# Reshaping a minibinder for a bacterial ABM domain-containing protein

The target is a bacterial ABM domain-containing protein, possibly just one domain of it.

Target sequence: MHAMIQWKVKPDQVETELELLAAVYEELQQREPGNLDYSTFQLDDKVSFIAFANMPKGLGVLGDLAAFQLYRSTLDDRCEQTPSVTVLREVGLYTSVPRRFG

Starting binder: NNEEEEEEFLELRKDFLEEVRELEKLLKKRGSKVSKEERREFERILSSARRRLKKAKNAEDVLKLEYKYNPEFYRIKKVLEQ

Computed backbone of the complex, before any changes:
């Protein structure tokens, strides 16, 4: 399932948001879970964020990360606009990362 | 197509309901490990999730519920499994 998540943080919470997101991506790089493509973007206004997630097995893969739980459990309190979720249908994909088996 | 979308919705709803059921079983089995107030809070959270899931009309509704309840479900599980 592909989703887009959008939110806006309070201006004085942006540094905290970025620190918590960095911890999430650090844990992801350590654990290298399957069944997840996850990217997060800050917009030019500095306070608006968009994430894209491909989760074929649902949210559990993110939910099992301690850093994600801290990030998500405190997120609404940091927000001027709390997250909205939109389900997406993939209509095309290209990546430049080759798979290696040897 | 509409049949494929409906099947995806029903599978997501089933999976979310199964998670709620597993947490309800865990609460029944290990609920004496927490205060009566915390047990009642966990019961209220799970009951609310069930009620809202019954009103879900499509996959987007279910995903919104998953995203909303994930931190609460994680907390319930973590507390009861310690």
């Amino acid at each position: 399932m592909h989703a887009m998540i959008q939110w806006k943080v309070k201006p004085d919470q942006v540094e905290t948001e970025l620190e918590l997101l960095a911890a999430v991506y650090e844990e992801l790089q350590q654990r290298e879970p399957g069944n997840l493509d996850y990217s997060t973007f800050q917009l030019d206004d500095k306070v608006s964020f968009i994430a894209f997630a491909n989760m074929p097995k649902g949210l559990g893969v993110l939910g099992d990360l301690a850093a994600f739980q801290l990030y998500r459990s405190t997120l609404d309190d940091r927000c001027e606009q709390t997250p909205s979720v939109t389900v997406l249908r993939e209509v095309g994909l290209y990546t430049s990362v080759p798979r290696r088996f040897g | 197509n509409n049949e494929e979308e409906e099947e995806e919705f029903l599978e997501l709803r089933k999976d979310f309901l199964e998670e709620v059921r597993e947490l309800e079983k865990l609460l029944k089995k290990r609920g004496s490990k927490v205060s009566k107030e915390e047990r009642r809070e966990f019961e209220r959270i799970l009951s609310s999730a069930r009620r809202r899931l019954k009103k879900a009309k499509n996959a987007e509704d279910v995903l919104k519920l998953e995203y909303k309840y994930n931190p609460e479900f994680y907390r319930i599980k973590k507390v009861l499994e310690q």

Every structure and outcome here is a computational prediction, and none comes from an experiment.

## 1. Val34Ile

Is Val34Ile, in a binder loop, an upgrade or a downgrade? Neither: the prediction is a sideways move. Isoleucine adds one carbon, but neither side chain keeps in touch with the target. The starting design remains the current lead.

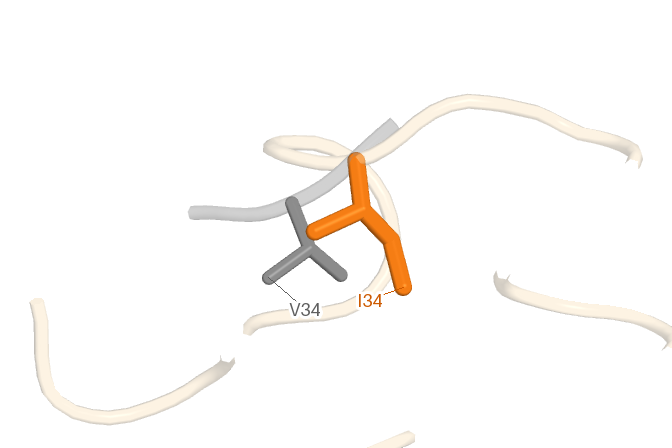
Val34Ile in the close-up colours of gray for the old side chain, orange for the new and blue for target residues, none of which is near enough to appear here. These views use one predicted model apiece and draw its polar contacts as dashes; the discussion ignores those that don't recur across predictions.

## 2. Tyr67Asp

Does Tyr67Asp, in the binder's third helix, enhance affinity, reduce it or leave it alone? It is predicted to reduce it. Tyr67 lies against the target's Ile5, Arg72, Pro83 and Val85, and its backbone hydrogen-bonds to Arg72. With aspartate, no reliable bound arrangement emerges. A short, charged side chain is probably a poor substitute for a ring in this largely nonpolar site, so the replacement is dropped.

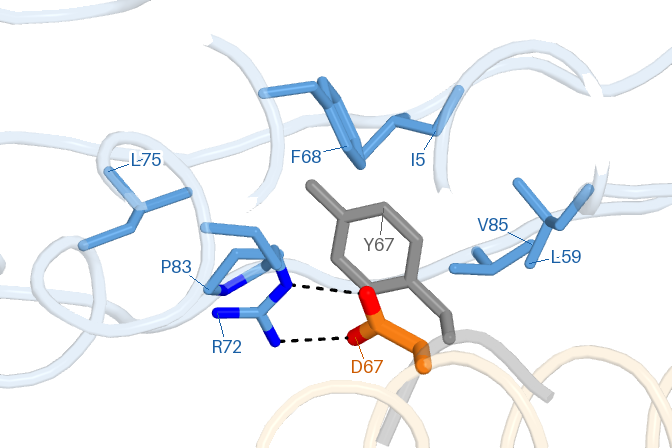
Tyr67Asp with target residues including Ile5, Arg72, Pro83 and Val85.

## 3. Lys64Tyr

What about Lys64Tyr, one turn earlier: good idea or bad? Good, with a large predicted rise in affinity. Lysine touches only the target's Val85, while tyrosine also reaches Pro83. A broad ring plausibly covers these nonpolar residues better than a flexible, charged chain.

The rest of the interface adjusts. Binder Glu60 gains target Val85 and Thr86, and binder Leu12 gains Pro56, while binder Leu63, Tyr67 and Asn70 lose Met1, Val85 and Leu59, respectively. This variant becomes the current lead.

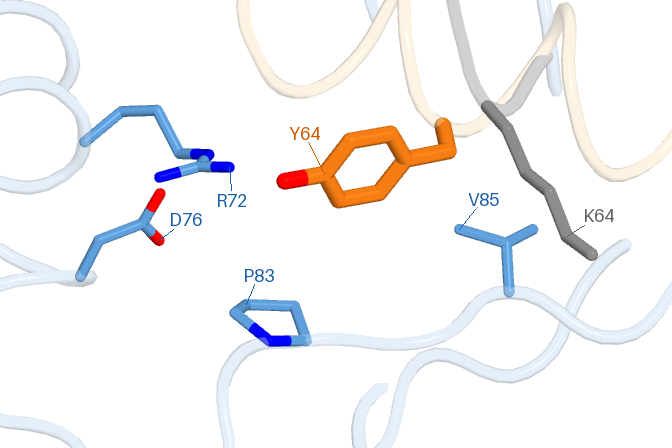
Lys64Tyr with target Arg72, Asp76, Pro83 and Val85.

## 4. Pro71His

Is Pro71His, further along the same helix, worth making? Probably not, as binding is predicted to fall sharply. In the current lead, Pro71 nestles among the target's Gly63, Phe68, Gln69 and Arg72. The histidine variant cannot be placed on the target with any certainty. The spot may need proline's compact ring or the backbone shape it imposes, and proline stays.

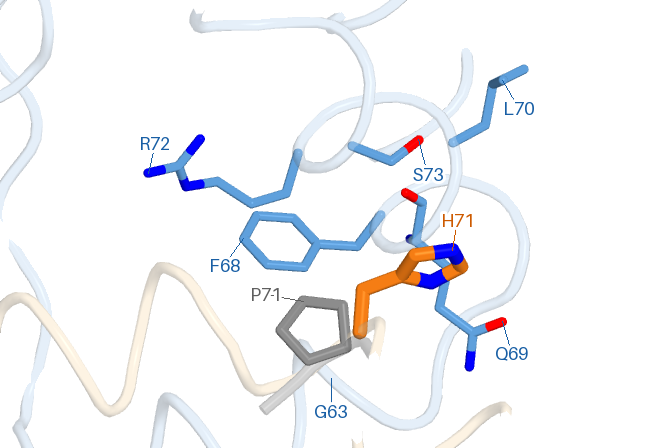
Pro71His, laid onto the earlier design's pose, with target residues including Gly63, Phe68, Gln69 and Arg72.

## 5. Glu66Gln, Tyr67Phe and Arg75Phe

Does binding get better or worse with Glu66Gln, Tyr67Phe and Arg75Phe together, all in the third helix? Much worse, the prediction says. Glu66 only grazes the target's Pro56 and Leu59, whereas Gln66 rests against Leu59 and hydrogen-bonds to its backbone. Phe67 keeps most of tyrosine's partners but loses target Ile5 and Leu59. Phe75 gives up arginine's faint contact with target Gln69, and binder Tyr64 slips off Pro83.

This variant alone cannot tell us which replacement is responsible, and the set is discarded.

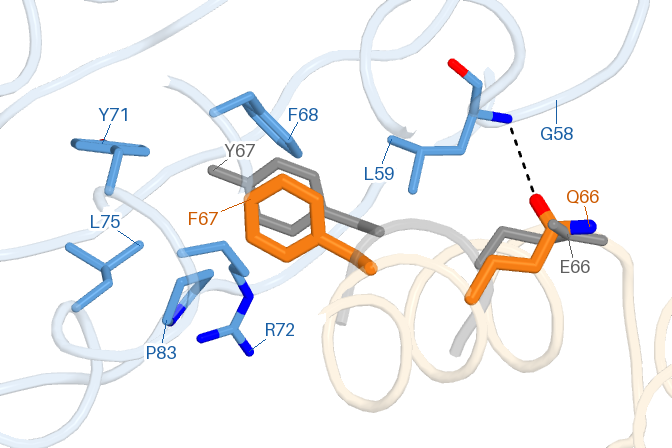
Tyr67Phe and Glu66Gln with target residues including Leu59, Phe68, Arg72 and Pro83.

## 6. Arg75Phe

What affinity change should we expect from Arg75Phe alone? A large decrease. Arginine merely brushes the target's Gln69, and phenylalanine finds no lasting partner. Elsewhere, binder Leu12 and Leu63 lose target Pro56 and binder Glu60 loses Val85, while binder Asn70 and Tyr74 gain Gln69.

The local contacts do not explain so steep a drop, though a charged residue may suit this peripheral position better than a hydrophobic ring. Arg75 is retained.

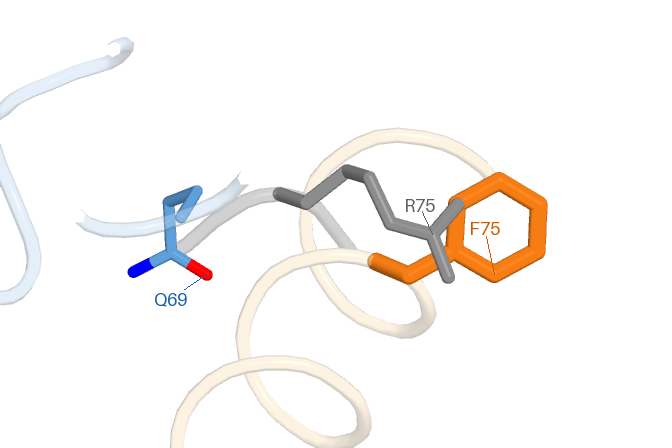
Arg75Phe beside target Gln69.

## 7. Tyr67Phe

Is Tyr67Phe by itself an upgrade or a downgrade? A large predicted downgrade. The current lead's Tyr67 sits among target Ile5, Leu59, Phe68, Arg72, Leu75 and Pro83. Removing just its hydroxyl leaves the binding geometry uncertain, so there are no dependable new contacts to explain the loss. The current lead is unchanged.

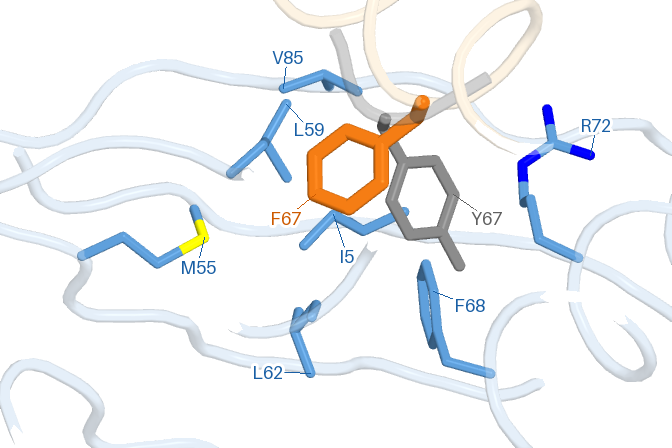
Tyr67Phe with target residues including Ile5, Leu59, Phe68 and Arg72.

## 8. Glu66Gln, Tyr67Phe and Tyr74Ser

How would you classify Glu66Gln and Tyr67Phe combined with Tyr74Ser? As affinity-enhancing, by prediction. Where Glu66 hardly met the target, Gln66 hydrogen-bonds to the backbone of Lys57 and Leu59 and lies along Gly58, Leu59 and Gly60. Its amide can donate hydrogen bonds, which a charged glutamate cannot. Phe67 keeps all of tyrosine's partners and adds target Leu62.

Tyr74, in the third helix, lay over target Gly60, Gly63 and Asp64, hydrogen-bonding to the Gly60 backbone. The smaller serine bonds to Asp64 and the Gly63 backbone instead. Binder Leu63 also moves from target Met55 and Pro56 to Met1, Gly58 and Leu59.

Since Tyr67Phe fared badly alone, its value evidently depends on its neighbours. The credit belongs to the combination, and all three replacements enter the current lead.

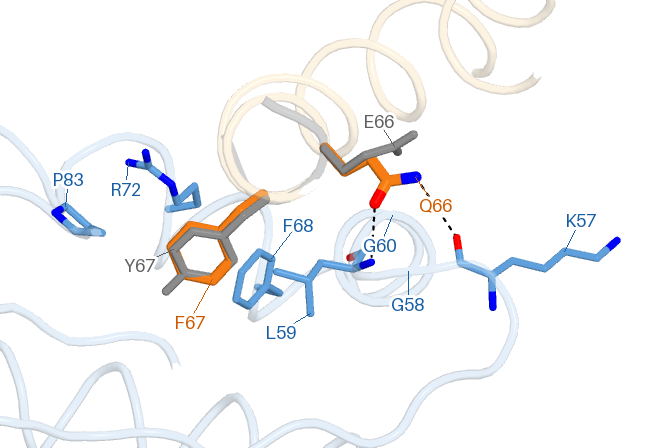
Tyr67Phe and Glu66Gln with target residues including Lys57, Gly58, Leu59, Gly60 and Phe68.

## 9. Tyr64Gln

Is Tyr64Gln a good idea for binding? No, predicted affinity drops. Tyrosine rests on the target's Val85. Glutamine keeps that contact, adds Ser84 and hydrogen-bonds to the backbone of Pro83 and Val85, while binder Phe67 loses target Leu75.

Extra hydrogen bonds need not pay, because polar groups must give up water to form them. With lysine and glutamine both trailing tyrosine, the likely preference here is for a broad ring. Tyr64 stays.

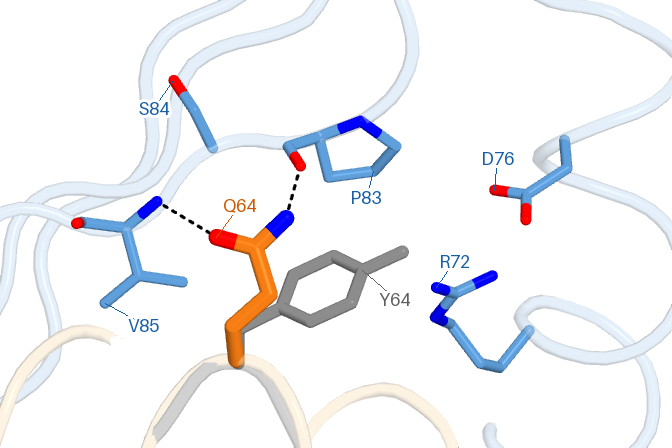
Tyr64Gln with target Arg72, Asp76, Pro83, Ser84 and Val85.

## 10. Asn70Ser

Is Asn70Ser, in the third helix, worth a try? Probably, yes: a gain in binding is predicted. Both residues touch the target's Gly60, so the contacts do not account for the difference. Glycine has no side chain, and a smaller residue opposite it may let the helices sit together more comfortably. Ser70 joins the current lead.

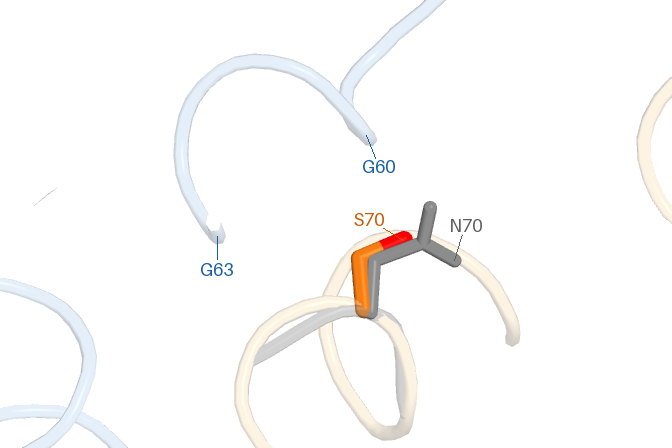
Asn70Ser with target Gly60 and Gly63.

## 11. Lys77Arg

Will the binder hold the target more tightly or more loosely with Lys77Arg? Most likely neither, according to the prediction. The replacement preserves a positive charge late in the third helix, where neither residue has a steady partner on the target. It is not kept.

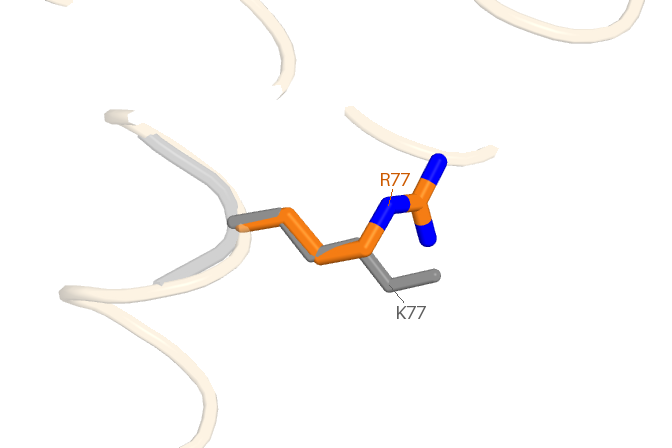
Lys77Arg, with no target residue near enough to draw.

## 12. Glu8Asp, Leu12Ile and Gln66Trp

What is the expected effect of Glu8Asp and Leu12Ile, in the first helix, together with Gln66Trp? A large decrease in affinity. The shorter Asp8 loses glutamate's contact with target Met1, though Ile12 keeps leucine's. Trp66 still touches target Leu59, but gives up Gly58 and both of glutamine's backbone hydrogen bonds. Binder Leu63 also loses Gly58, and Phe67 loses Leu59 and Leu62.

A bulky ring may fit poorly along this target loop, but no replacement is tested separately. None is carried forward.

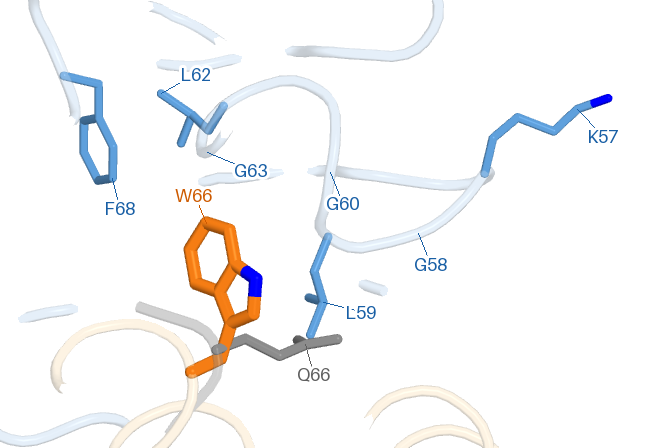
Gln66Trp with target residues including Lys57, Gly58, Leu59 and Gly60.

## 13. Phe67Glu, Ser70Lys and Pro71Leu

Do Phe67Glu, Ser70Lys and Pro71Leu add up to an upgrade or a downgrade? A severe downgrade is predicted. In the current lead, Phe67 fills the largely nonpolar site, Ser70 meets target Gly60, and Pro71 tucks against target Gly63, Phe68, Gln69 and Arg72. The variant yields no trustworthy complex. The result echoes Tyr67Asp and Pro71His, although blame cannot be divided among the three, and all are dropped.

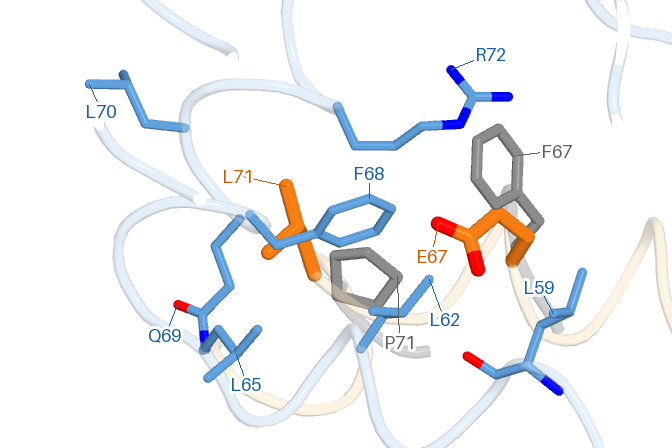
Phe67Glu and Pro71Leu, laid onto the earlier design's pose, with target residues including Leu59, Leu62, Phe68 and Arg72.

## 14. Leu63Ile

Is Leu63Ile, in the third helix, enhancing, reducing or neutral? Affinity-reducing, in the prediction. Leucine touches the target's Met1, Gly58, Leu59 and Val85. Isoleucine keeps Met1 and Val85 but trades the other two for Ala3 and Met55. Binder Tyr64 then loses Val85, and Gln66 loses Gly58 and its hydrogen bond to Lys57.

The two side chains are the same size, so the likely cause is shape: branching nearer the backbone seems to unsettle the neighbours. Leu63 remains.

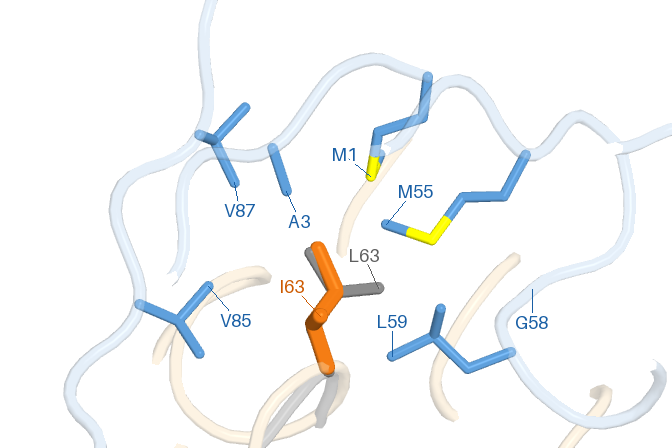
Leu63Ile with target residues including Met1, Ala3, Met55, Gly58, Leu59 and Val85.

## 15. Lys78Gln

And Lys78Gln, near the binder's C-terminus: good idea or bad? Neither, really, as predicted binding holds steady. Lysine has no lasting target contact, and glutamine only skims target Gln69, apparently too lightly to matter. The current lead stands.

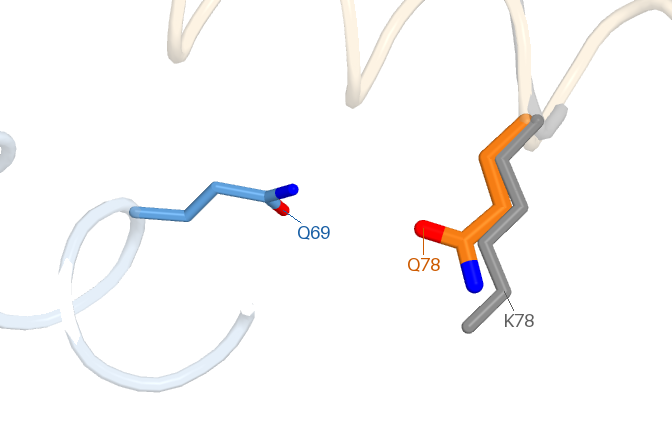
Lys78Gln beside target Gln69.

## 16. Val79Gln

Is Val79Gln, next door, worth it? Not for binding, where no real change is expected. A nonpolar side chain becomes polar, but neither engages the target. The replacement is left out.

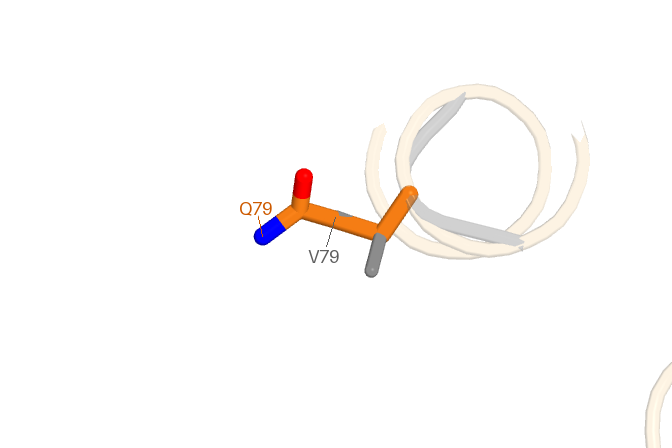
Val79Gln, with no target residue within drawing range.

## 17. Glu8Phe, Ser70Lys and Pro71Gln

With Glu8Phe, Ser70Lys and Pro71Gln together, does the binder fare worse or better against the target? Far worse, by prediction. Phe8 extends glutamate's contact with target Met1 to Met55, Pro56 and Val87. Lys70 exchanges target Gly60 for Leu59, Gly63 and a salt bridge with Asp64. Gln71 keeps target Gln69 and adds Ser73, but gives up proline's hold on Gly63, Phe68 and Arg72. Binder Leu12 and Leu63 both lose Met1, and Leu63 also loses Leu59.

The new contacts apparently cannot make up for the lost ones. Removing proline is a plausible cause, though it is not isolated here, and the set is rejected.

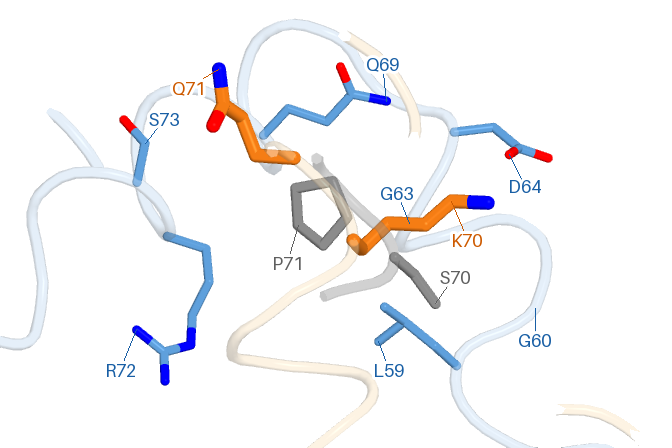
Pro71Gln and Ser70Lys with target residues including Gly60, Gly63, Asp64, Gln69 and Arg72.

## 18. Ala59Val

What affinity change is expected from Ala59Val, early in the third helix? None to speak of. Alanine just reaches the target's Val87, while valine sits against both Val87 and Met1. Extra nonpolar contact at this edge seems to add little, and Ala59 stays.

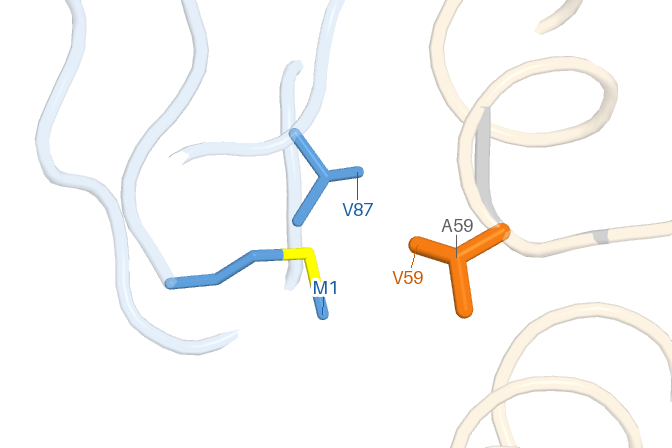
Ala59Val with target Met1 and Val87.

## What the target wants from a binder

The best design overall is the one from variant 10, carrying Lys64Tyr, Glu66Gln, Tyr67Phe, Asn70Ser and Tyr74Ser. It is predicted to bind far better than the starting design, with a confidently modelled interface.

Final binder: NNEEEEEEFLELRKDFLEEVRELEKLLKKRGSKVSKEERREFERILSSARRRLKKAKNAEDVLYLQFKYSPEFSRIKKVLEQ

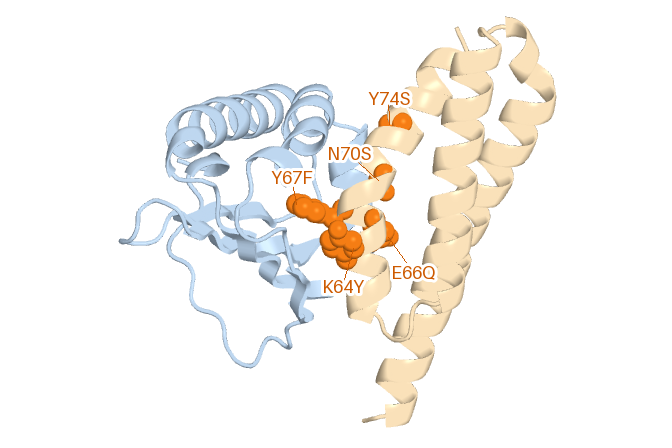
The final complex, with the target pale blue, the binder pale orange and the side chains that differ from the start as orange spheres.

The binder's third helix carries most of the interface. At its centre, the predictions favor an aromatic ring at 67, among target Ile5, Leu59, Leu62, Phe68, Arg72, Leu75 and Pro83. Phenylalanine is favored there only in company with Gln66, which bonds to the backbone of target Lys57 and Leu59, and Ser74, which bonds to target Gly63 and Asp64. They also favor leucine at 63, tyrosine at 64 over target Pro83 and Val85, a small serine at 70 opposite target Gly60, and proline at 71.

Around that core, binder Glu60 lies along target Val85 to Val87, binder Lys68 forms a salt bridge with target Asp76, and binder Glu8 and Leu12 cover target Met1. None of these four was varied alone.

The predictions argue against an acid at 67, isoleucine at 63, lysine or glutamine at 64, phenylalanine at 75 and replacing Pro71. Tryptophan at 66 and lysine at 70 are suspect, but appear only in combinations. The replacements tried at 34, 59 and 77 to 79 make little difference. Overall, the predictions favor side chains that fit closely and suit their neighbours over those that simply add contacts.